The starting design is a nanobody (VHH) that sits against helices and strands of the cation transport regulator ChaB, using all three CDRs and part of its framework.

Target: MPYKTNKDLPENVKNHLPKHAQDIFREAFNHAHEEYSDPSKRRDPDEELDTVCFKVAWAAVHNKYEKGEDKDWHRF

Starting design: QLQLVESGGGLVQAGGSMRLSCAASRNDGIVVIGWHRQAPGKQRELVAKIVDPKTFYADSVKGRFTISRDNTKNTVYLQMNSLKVEDTAVYYCAAALIFGPDSYWGQGTQVTVSS

Backbone model:
């Protein structure tokens, strides 16, 4: 499990996302990391595992949140 | 690193239709792409976005606007039907990449709906 707590998340995630969005990111990233450790399960087997996990994690955040003009993230 | 260029805006009568285009300088690494609008004196609001394969619409435009994407052309479209005076705004294309929280924005295209 790459990110055990939100404190372990990358700085650009921790410093920008609210706690619940950080939870979403971490859980989606860790789940993808487990599922796609087998390259044959990836849409593109040549894509790096970390890249796949970041795609899944950010998509999960964007399914629930929008970044506003105030640079804060808001559930929609 | 990502440039977005909107086109297709202009003047249209209420009840009319208009199609906006957003050309992206790259296709790989985009996690979300869509449209926002800002009317004078109001806050910018989400209109529609694609977080592949899902699409999302503001309630005010559901059933009238359709967002679509042509990956072969790195282009996202907003088809706007049954336009109303209250749809008058600057429409911005916006996207985010997989490596950060930052959003990239076009310069906007004016849509003016006259009665």
């Amino acid at each position: 499990m790459p990110y055990k707590t939100n404190k372990d998340l990358p700085e650009n995630v921790k410093n920008h996302l609210p706690k619940h969005a950080q939870d979403i990111f971490r859980e989606a990233f860790n789940h993808a990391h487990e599922e796609y450790s087998d390259p044959s399960k990836r849409r593109d087997p040549d894509e790096e595992l970390d890249t796949v996990c970041f795609k899944v994690a950010w998509a999960a955040v964007h399914n629930k949140y929008e970044k506003g003009e105030d640079k804060d993230w808001h559930r929609f | 690193q990502l440039q977005l260029v909107e086109s297709g805006g202009g003047l249209v009568q209420a009840g009319g239709s208009m199609r906006l285009s957003c050309a992206a300088s790259r296709n790989d690494g985009i996690v979300v792409i869509g449209w926002h609008r800002q009317a004078p004196g109001k806050q910018r609001e989400l209109v529609a976005k694609i977080v592949d394969p899902k699409t999302f619409y503001a309630d005010s435009v559901k059933g009238r606007f359709t967002i679509s994407r042509d990956n072969t052309k790195n282009t996202v479209y907003l088809q706007m039907n049954s336009l109303k005076v209250e749809d008058t705004a600057v429409y911005y294309c916006a996207a985010a990449l997989i490596f950060g929280p930052d959003s990239y924005w076009g310069q906007g295209t004016q849509v003016t709906v006259s009665s």

Numbering is sequential along each chain and follows no antibody scheme. The binder's V31 and V32 (CDR1) and V51 and F56 (CDR2) cover the target's helical W58, A59, H62 and N63. In CDR3, I98 lies against target K55, and P101 meets target H16, W58 and W73. Along a more polar edge, binder R44, K49 and D102 form salt bridges with target E69, E66 and K67, respectively. All structures and binding changes described here are computed, not measured. Each variant is built on and compared with the reference, the best design up to that point.

I98W with P101F, both in CDR3, weakens the modelled interaction. The binder can no longer be placed reliably, so the new contacts are unknown. Two larger rings may be hard to fit around target K55 and W58, where the original residues rest.

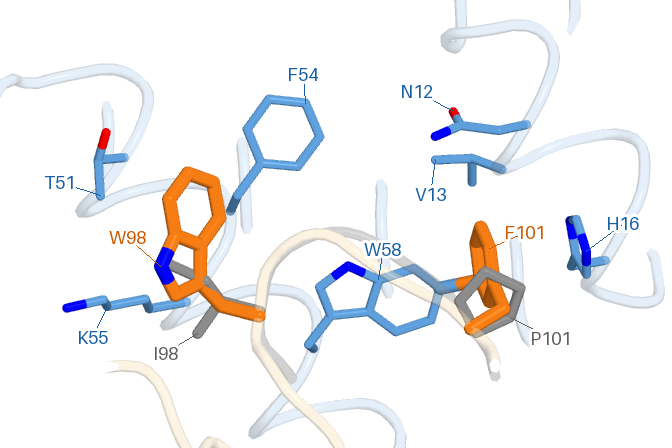
I98W and P101F near target H16, K55 and W58, with old side chains gray, new ones orange and target residues blue. The close-ups each come from a single predicted structure, whose polar contacts are dashed; the text follows the consensus of the predictions, so the two can differ.

I98Y gives a better predicted binder and becomes the reference. Tyrosine keeps isoleucine's contact with target K55 and its backbone hydrogen bond to W58, and also reaches T51 and F54. Covering more of this helix probably outweighs the loss of binder V31's contact with target A59.

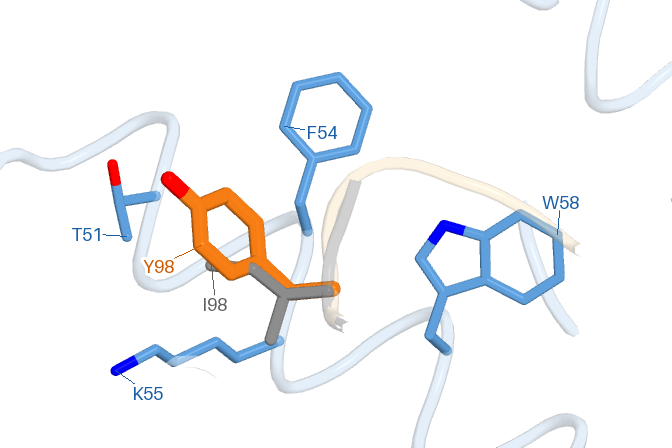
I98Y beside target T51, F54, K55 and W58.

With A96G and S103T in CDR3, the modelled interaction gets much stronger, and both mutations are carried forward. Binder position 96 gives up a faint contact with target H62, while T103 now grazes target K67. Binder P101 also gains a backbone hydrogen bond to that lysine. The loop may settle more favorably, though neither mutation can be credited alone.

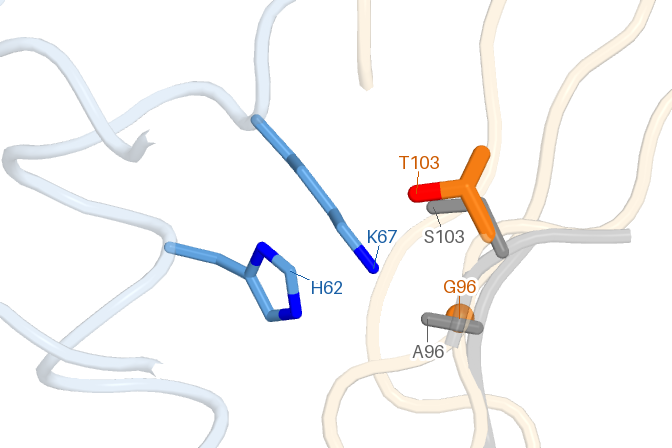
A96G and S103T with target H62 and K67.

F56N in CDR2 makes a far poorer predicted binder. Phenylalanine lies against target N63 and F76, whereas the small, polar asparagine holds no lasting contact, suggesting that the ring's surface matters. Binder L46 also leaves target E66, and binder D28 in CDR1 loses a salt bridge that the reference makes to target K55.

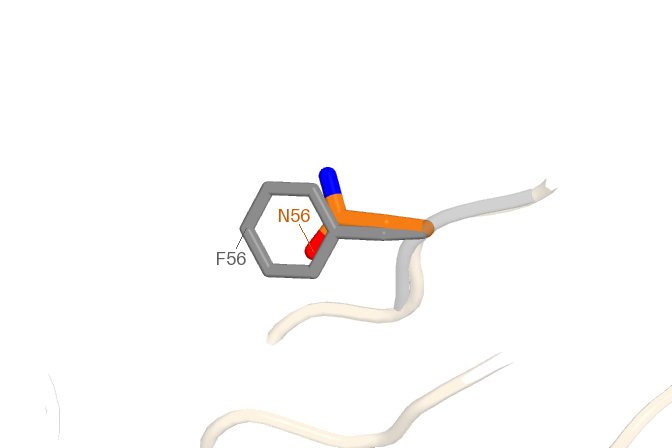
F56N, with the old binder laid onto the new pose.

F56W also weakens the modelled interaction sharply. Tryptophan retains target F76 but loses N63, and the binder's D28 salt bridge disappears again. An aromatic ring alone seems insufficient, and phenylalanine's size may be what lets it meet both partners.

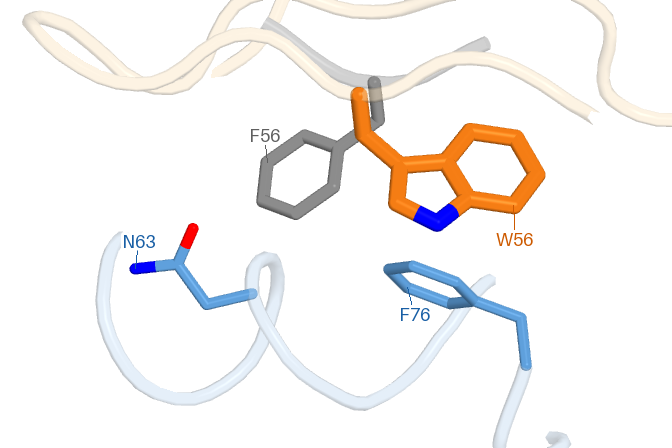
F56W beside target N63 and F76.

Pairing V51Y in CDR2 with Y98M in CDR3 leaves a much poorer predicted binder, with no dependable placement on the target. Tyrosine could crowd valine's site at target A59 and H62, while methionine removes the ring that covers target T51, F54 and K55. Their effects cannot be separated.

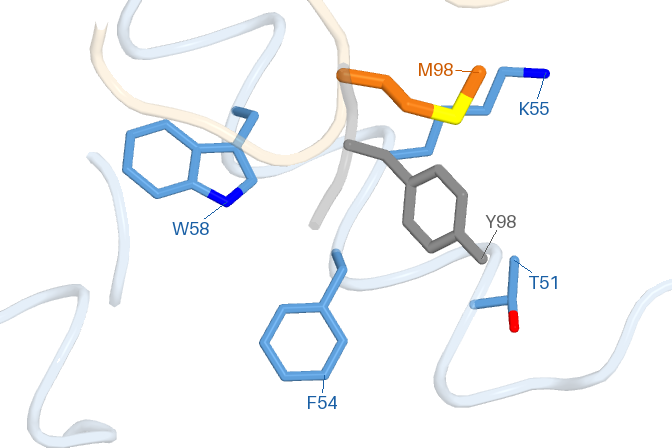
Y98M with target T51, F54, K55 and W58.

Under F56R and G100A, predicted binding falls steeply. Arginine still meets target F76 and hydrogen bonds to the backbone of N63, in place of the ring's packing there. In CDR3, alanine loses glycine's light contact with target N12 and W58, and binder F99 loses its backbone hydrogen bond to N12. Either site could be responsible.

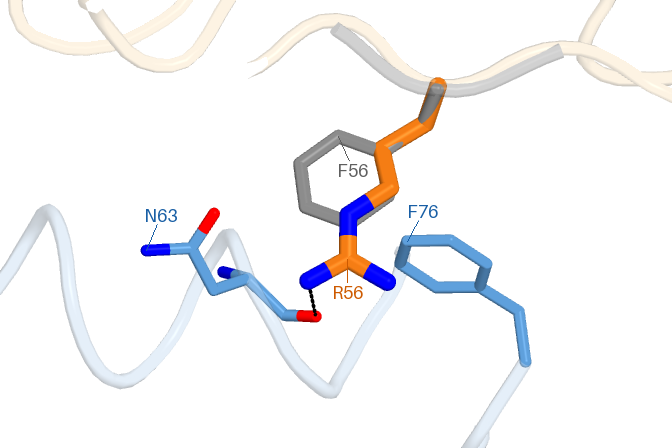
F56R beside target N63 and F76.

P101I with D102Q makes the modelled interaction much weaker. Isoleucine keeps target H16 and W58 but loses proline's contact with N12 and backbone hydrogen bond to K67. Glutamine drops aspartate's now marginal contact with that lysine, and binder D28 and R44 lose their salt bridges. Proline's rigidity, aspartate's charge or both may help position CDR3.

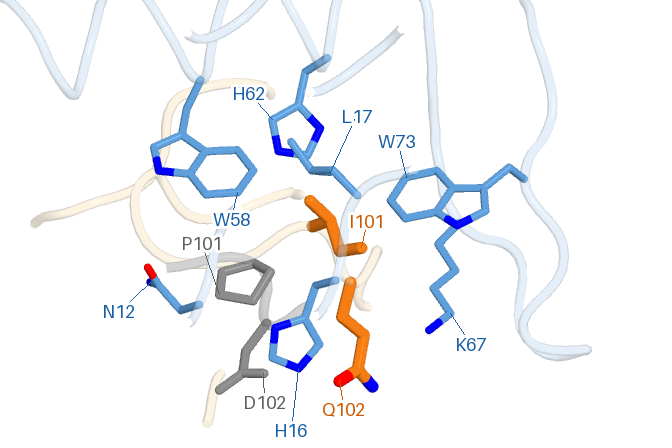
P101I and D102Q among target residues including N12, H16, W58 and K67.

Y98H plus P101F yields a far poorer predicted binder. Histidine keeps tyrosine's partners, and phenylalanine adds target V13 and L17 to proline's, so the local contacts do not explain the result. Elsewhere, the binder's D28 salt bridge and F99 backbone hydrogen bond are lost, which may contribute. Touching more residues need not mean a better fit.

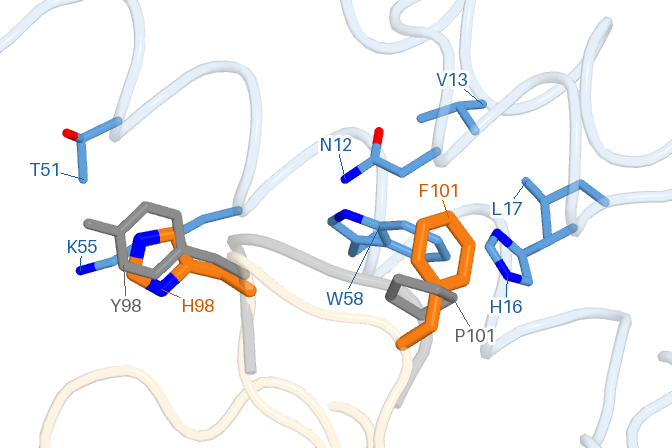
Y98H and P101F among target residues including V13, H16, L17, K55 and W58.

The modelled interaction gets weaker with G100L and T103E in CDR3. Leucine finds no lasting partner, and binder F99 loses its hydrogen bond to target N12, as in the other variant that replaces this glycine. Glutamate trades threonine's light contact with target K67 for a place near E66, where like charges probably repel.

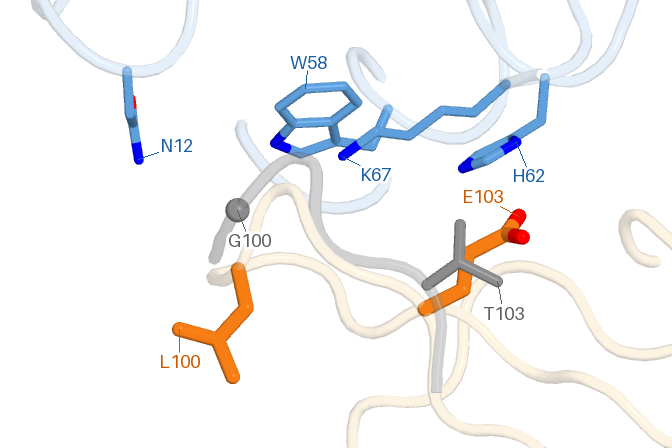
G100L and T103E with target N12, W58, H62 and K67.

K54N in CDR2 and F99D in CDR3 together strengthen the modelled interaction, and both enter the reference. Where lysine only brushes target N63, asparagine forms a hydrogen bond to it. Aspartate preserves the backbone hydrogen bond to target N12, which needs no aromatic side chain. The new bond is a plausible cause, but neither mutation is tested alone.

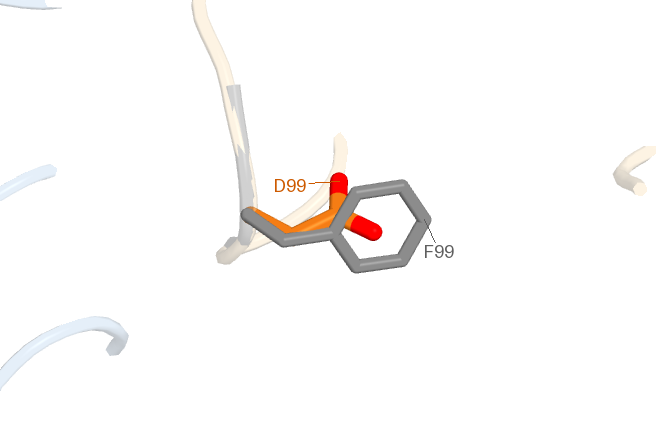
Close-up of F99D on the binder.

V51F produces a much poorer predicted binder. In the reference, valine nestles against target A59, H62 and N63, but phenylalanine keeps only N63. The binder shifts, and its D28 and V31 both lose target K55. The ring is probably too large for this site.

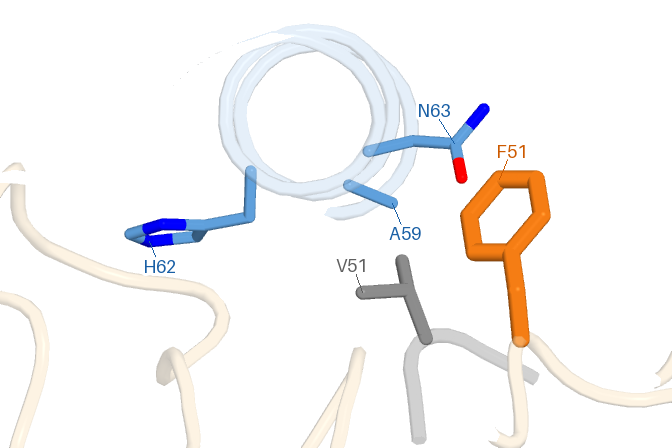
V51F beside target A59, H62 and N63.

Combining V51F with F56V greatly weakens predicted binding and leaves the binder's position uncertain. Although the swap preserves CDR2's composition, the sites do not appear interchangeable. A small side chain seems to suit target A59 and H62, and a ring target F76.

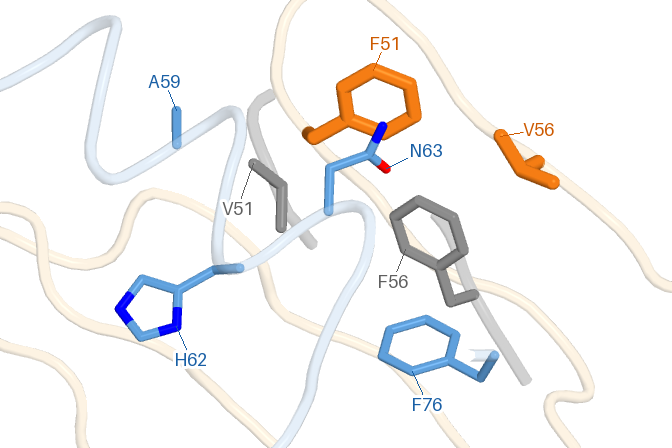
V51F and F56V with target A59, H62, N63 and F76.

With Y98D, the modelled interaction becomes far weaker. Aspartate still touches target K55 but loses T51, F54 and the backbone hydrogen bond to W58, and the binder moves. A negative charge near the lysine apparently cannot replace tyrosine's broad surface.

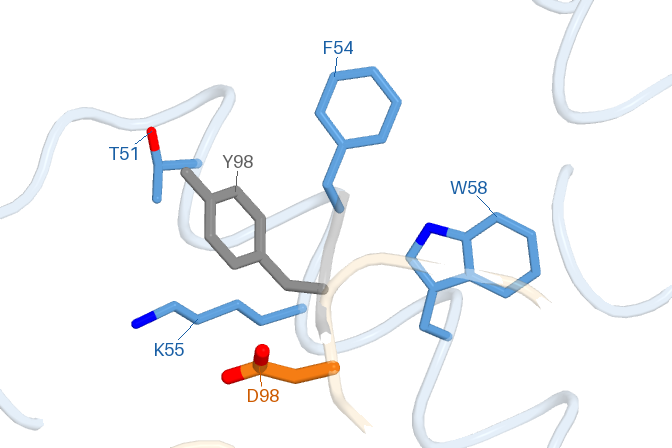
Y98D beside target T51, F54, K55 and W58.

V31A in CDR1, together with V51F, gives a far poorer predicted binder. Position 31 moves from target K55 to A59, and binder F51 again holds only target N63. The displaced binder gains hydrogen bonds to target H62 and N63 but loses one to E69, along with the salt bridge to K55. Shrinking position 31 does not appear to relieve the crowding.

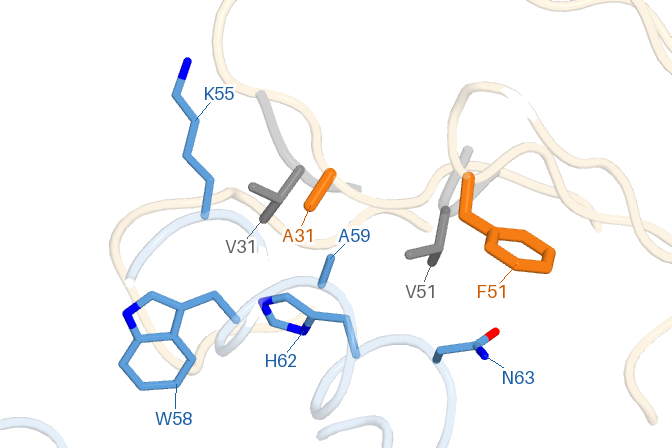
V31A and V51F with target K55, W58, A59, H62 and N63.

V51I with Y98T weakens the modelled interaction severely. No trustworthy pose emerges, so contacts cannot explain it. Even isoleucine may be too large at binder position 51, but losing the ring at 98 could be enough by itself.

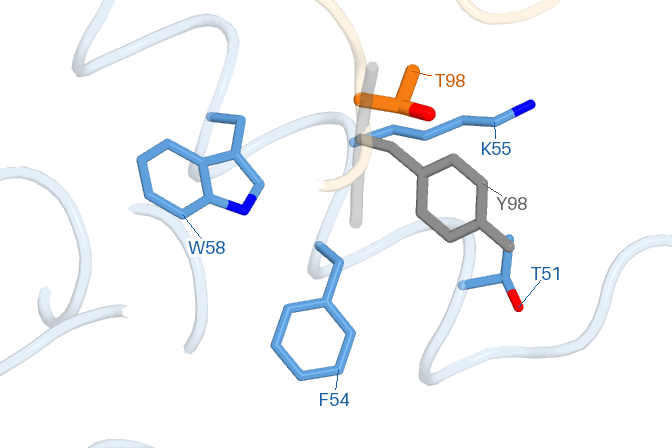
Y98T with target T51, F54, K55 and W58.

The best design overall carries K54N, A96G, I98Y, F99D and S103T. It is a far better predicted binder than the start, and its interface is modelled with confidence.

Final design: QLQLVESGGGLVQAGGSMRLSCAASRNDGIVVIGWHRQAPGKQRELVAKIVDPNTFYADSVKGRFTISRDNTKNTVYLQMNSLKVEDTAVYYCAAGLYDGPDTYWGQGTQVTVSS

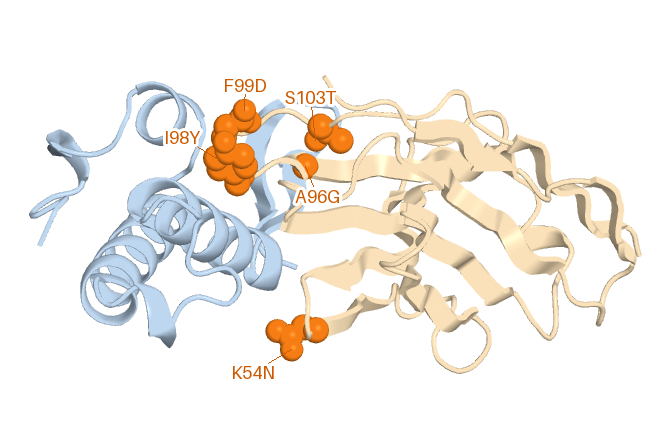
The final complex, with the target pale blue, the binder pale orange and side chains that differ from the start as orange spheres.

Against ChaB, the predictions favor side chains closely sized to the helical surface from target T51 to N63. Single mutations give the clearest evidence: tyrosine at binder position 98 to cover target T51, F54 and K55, compact valine at 51 against target A59, H62 and N63, and phenylalanine at 56 to span target N63 and F76.

Paired mutations give less certain support to a hydrogen-bonding asparagine at binder position 54 and to a CDR3 with G96, G100, P101 and T103, whose loop makes backbone hydrogen bonds to target N12, W58 and K67. Binder position 99 accepts aspartate. The best design also has salt bridges from binder D28, R44 and K49 to target K55, E69 and E66, though no variant mutates those positions.

The predictions argue against a bulky ring at binder position 51, a short acidic residue at 98, and a small polar or oversized side chain at 56. More tentatively, they discourage replacing binder G100 or P101, or placing a negative charge beside target E66.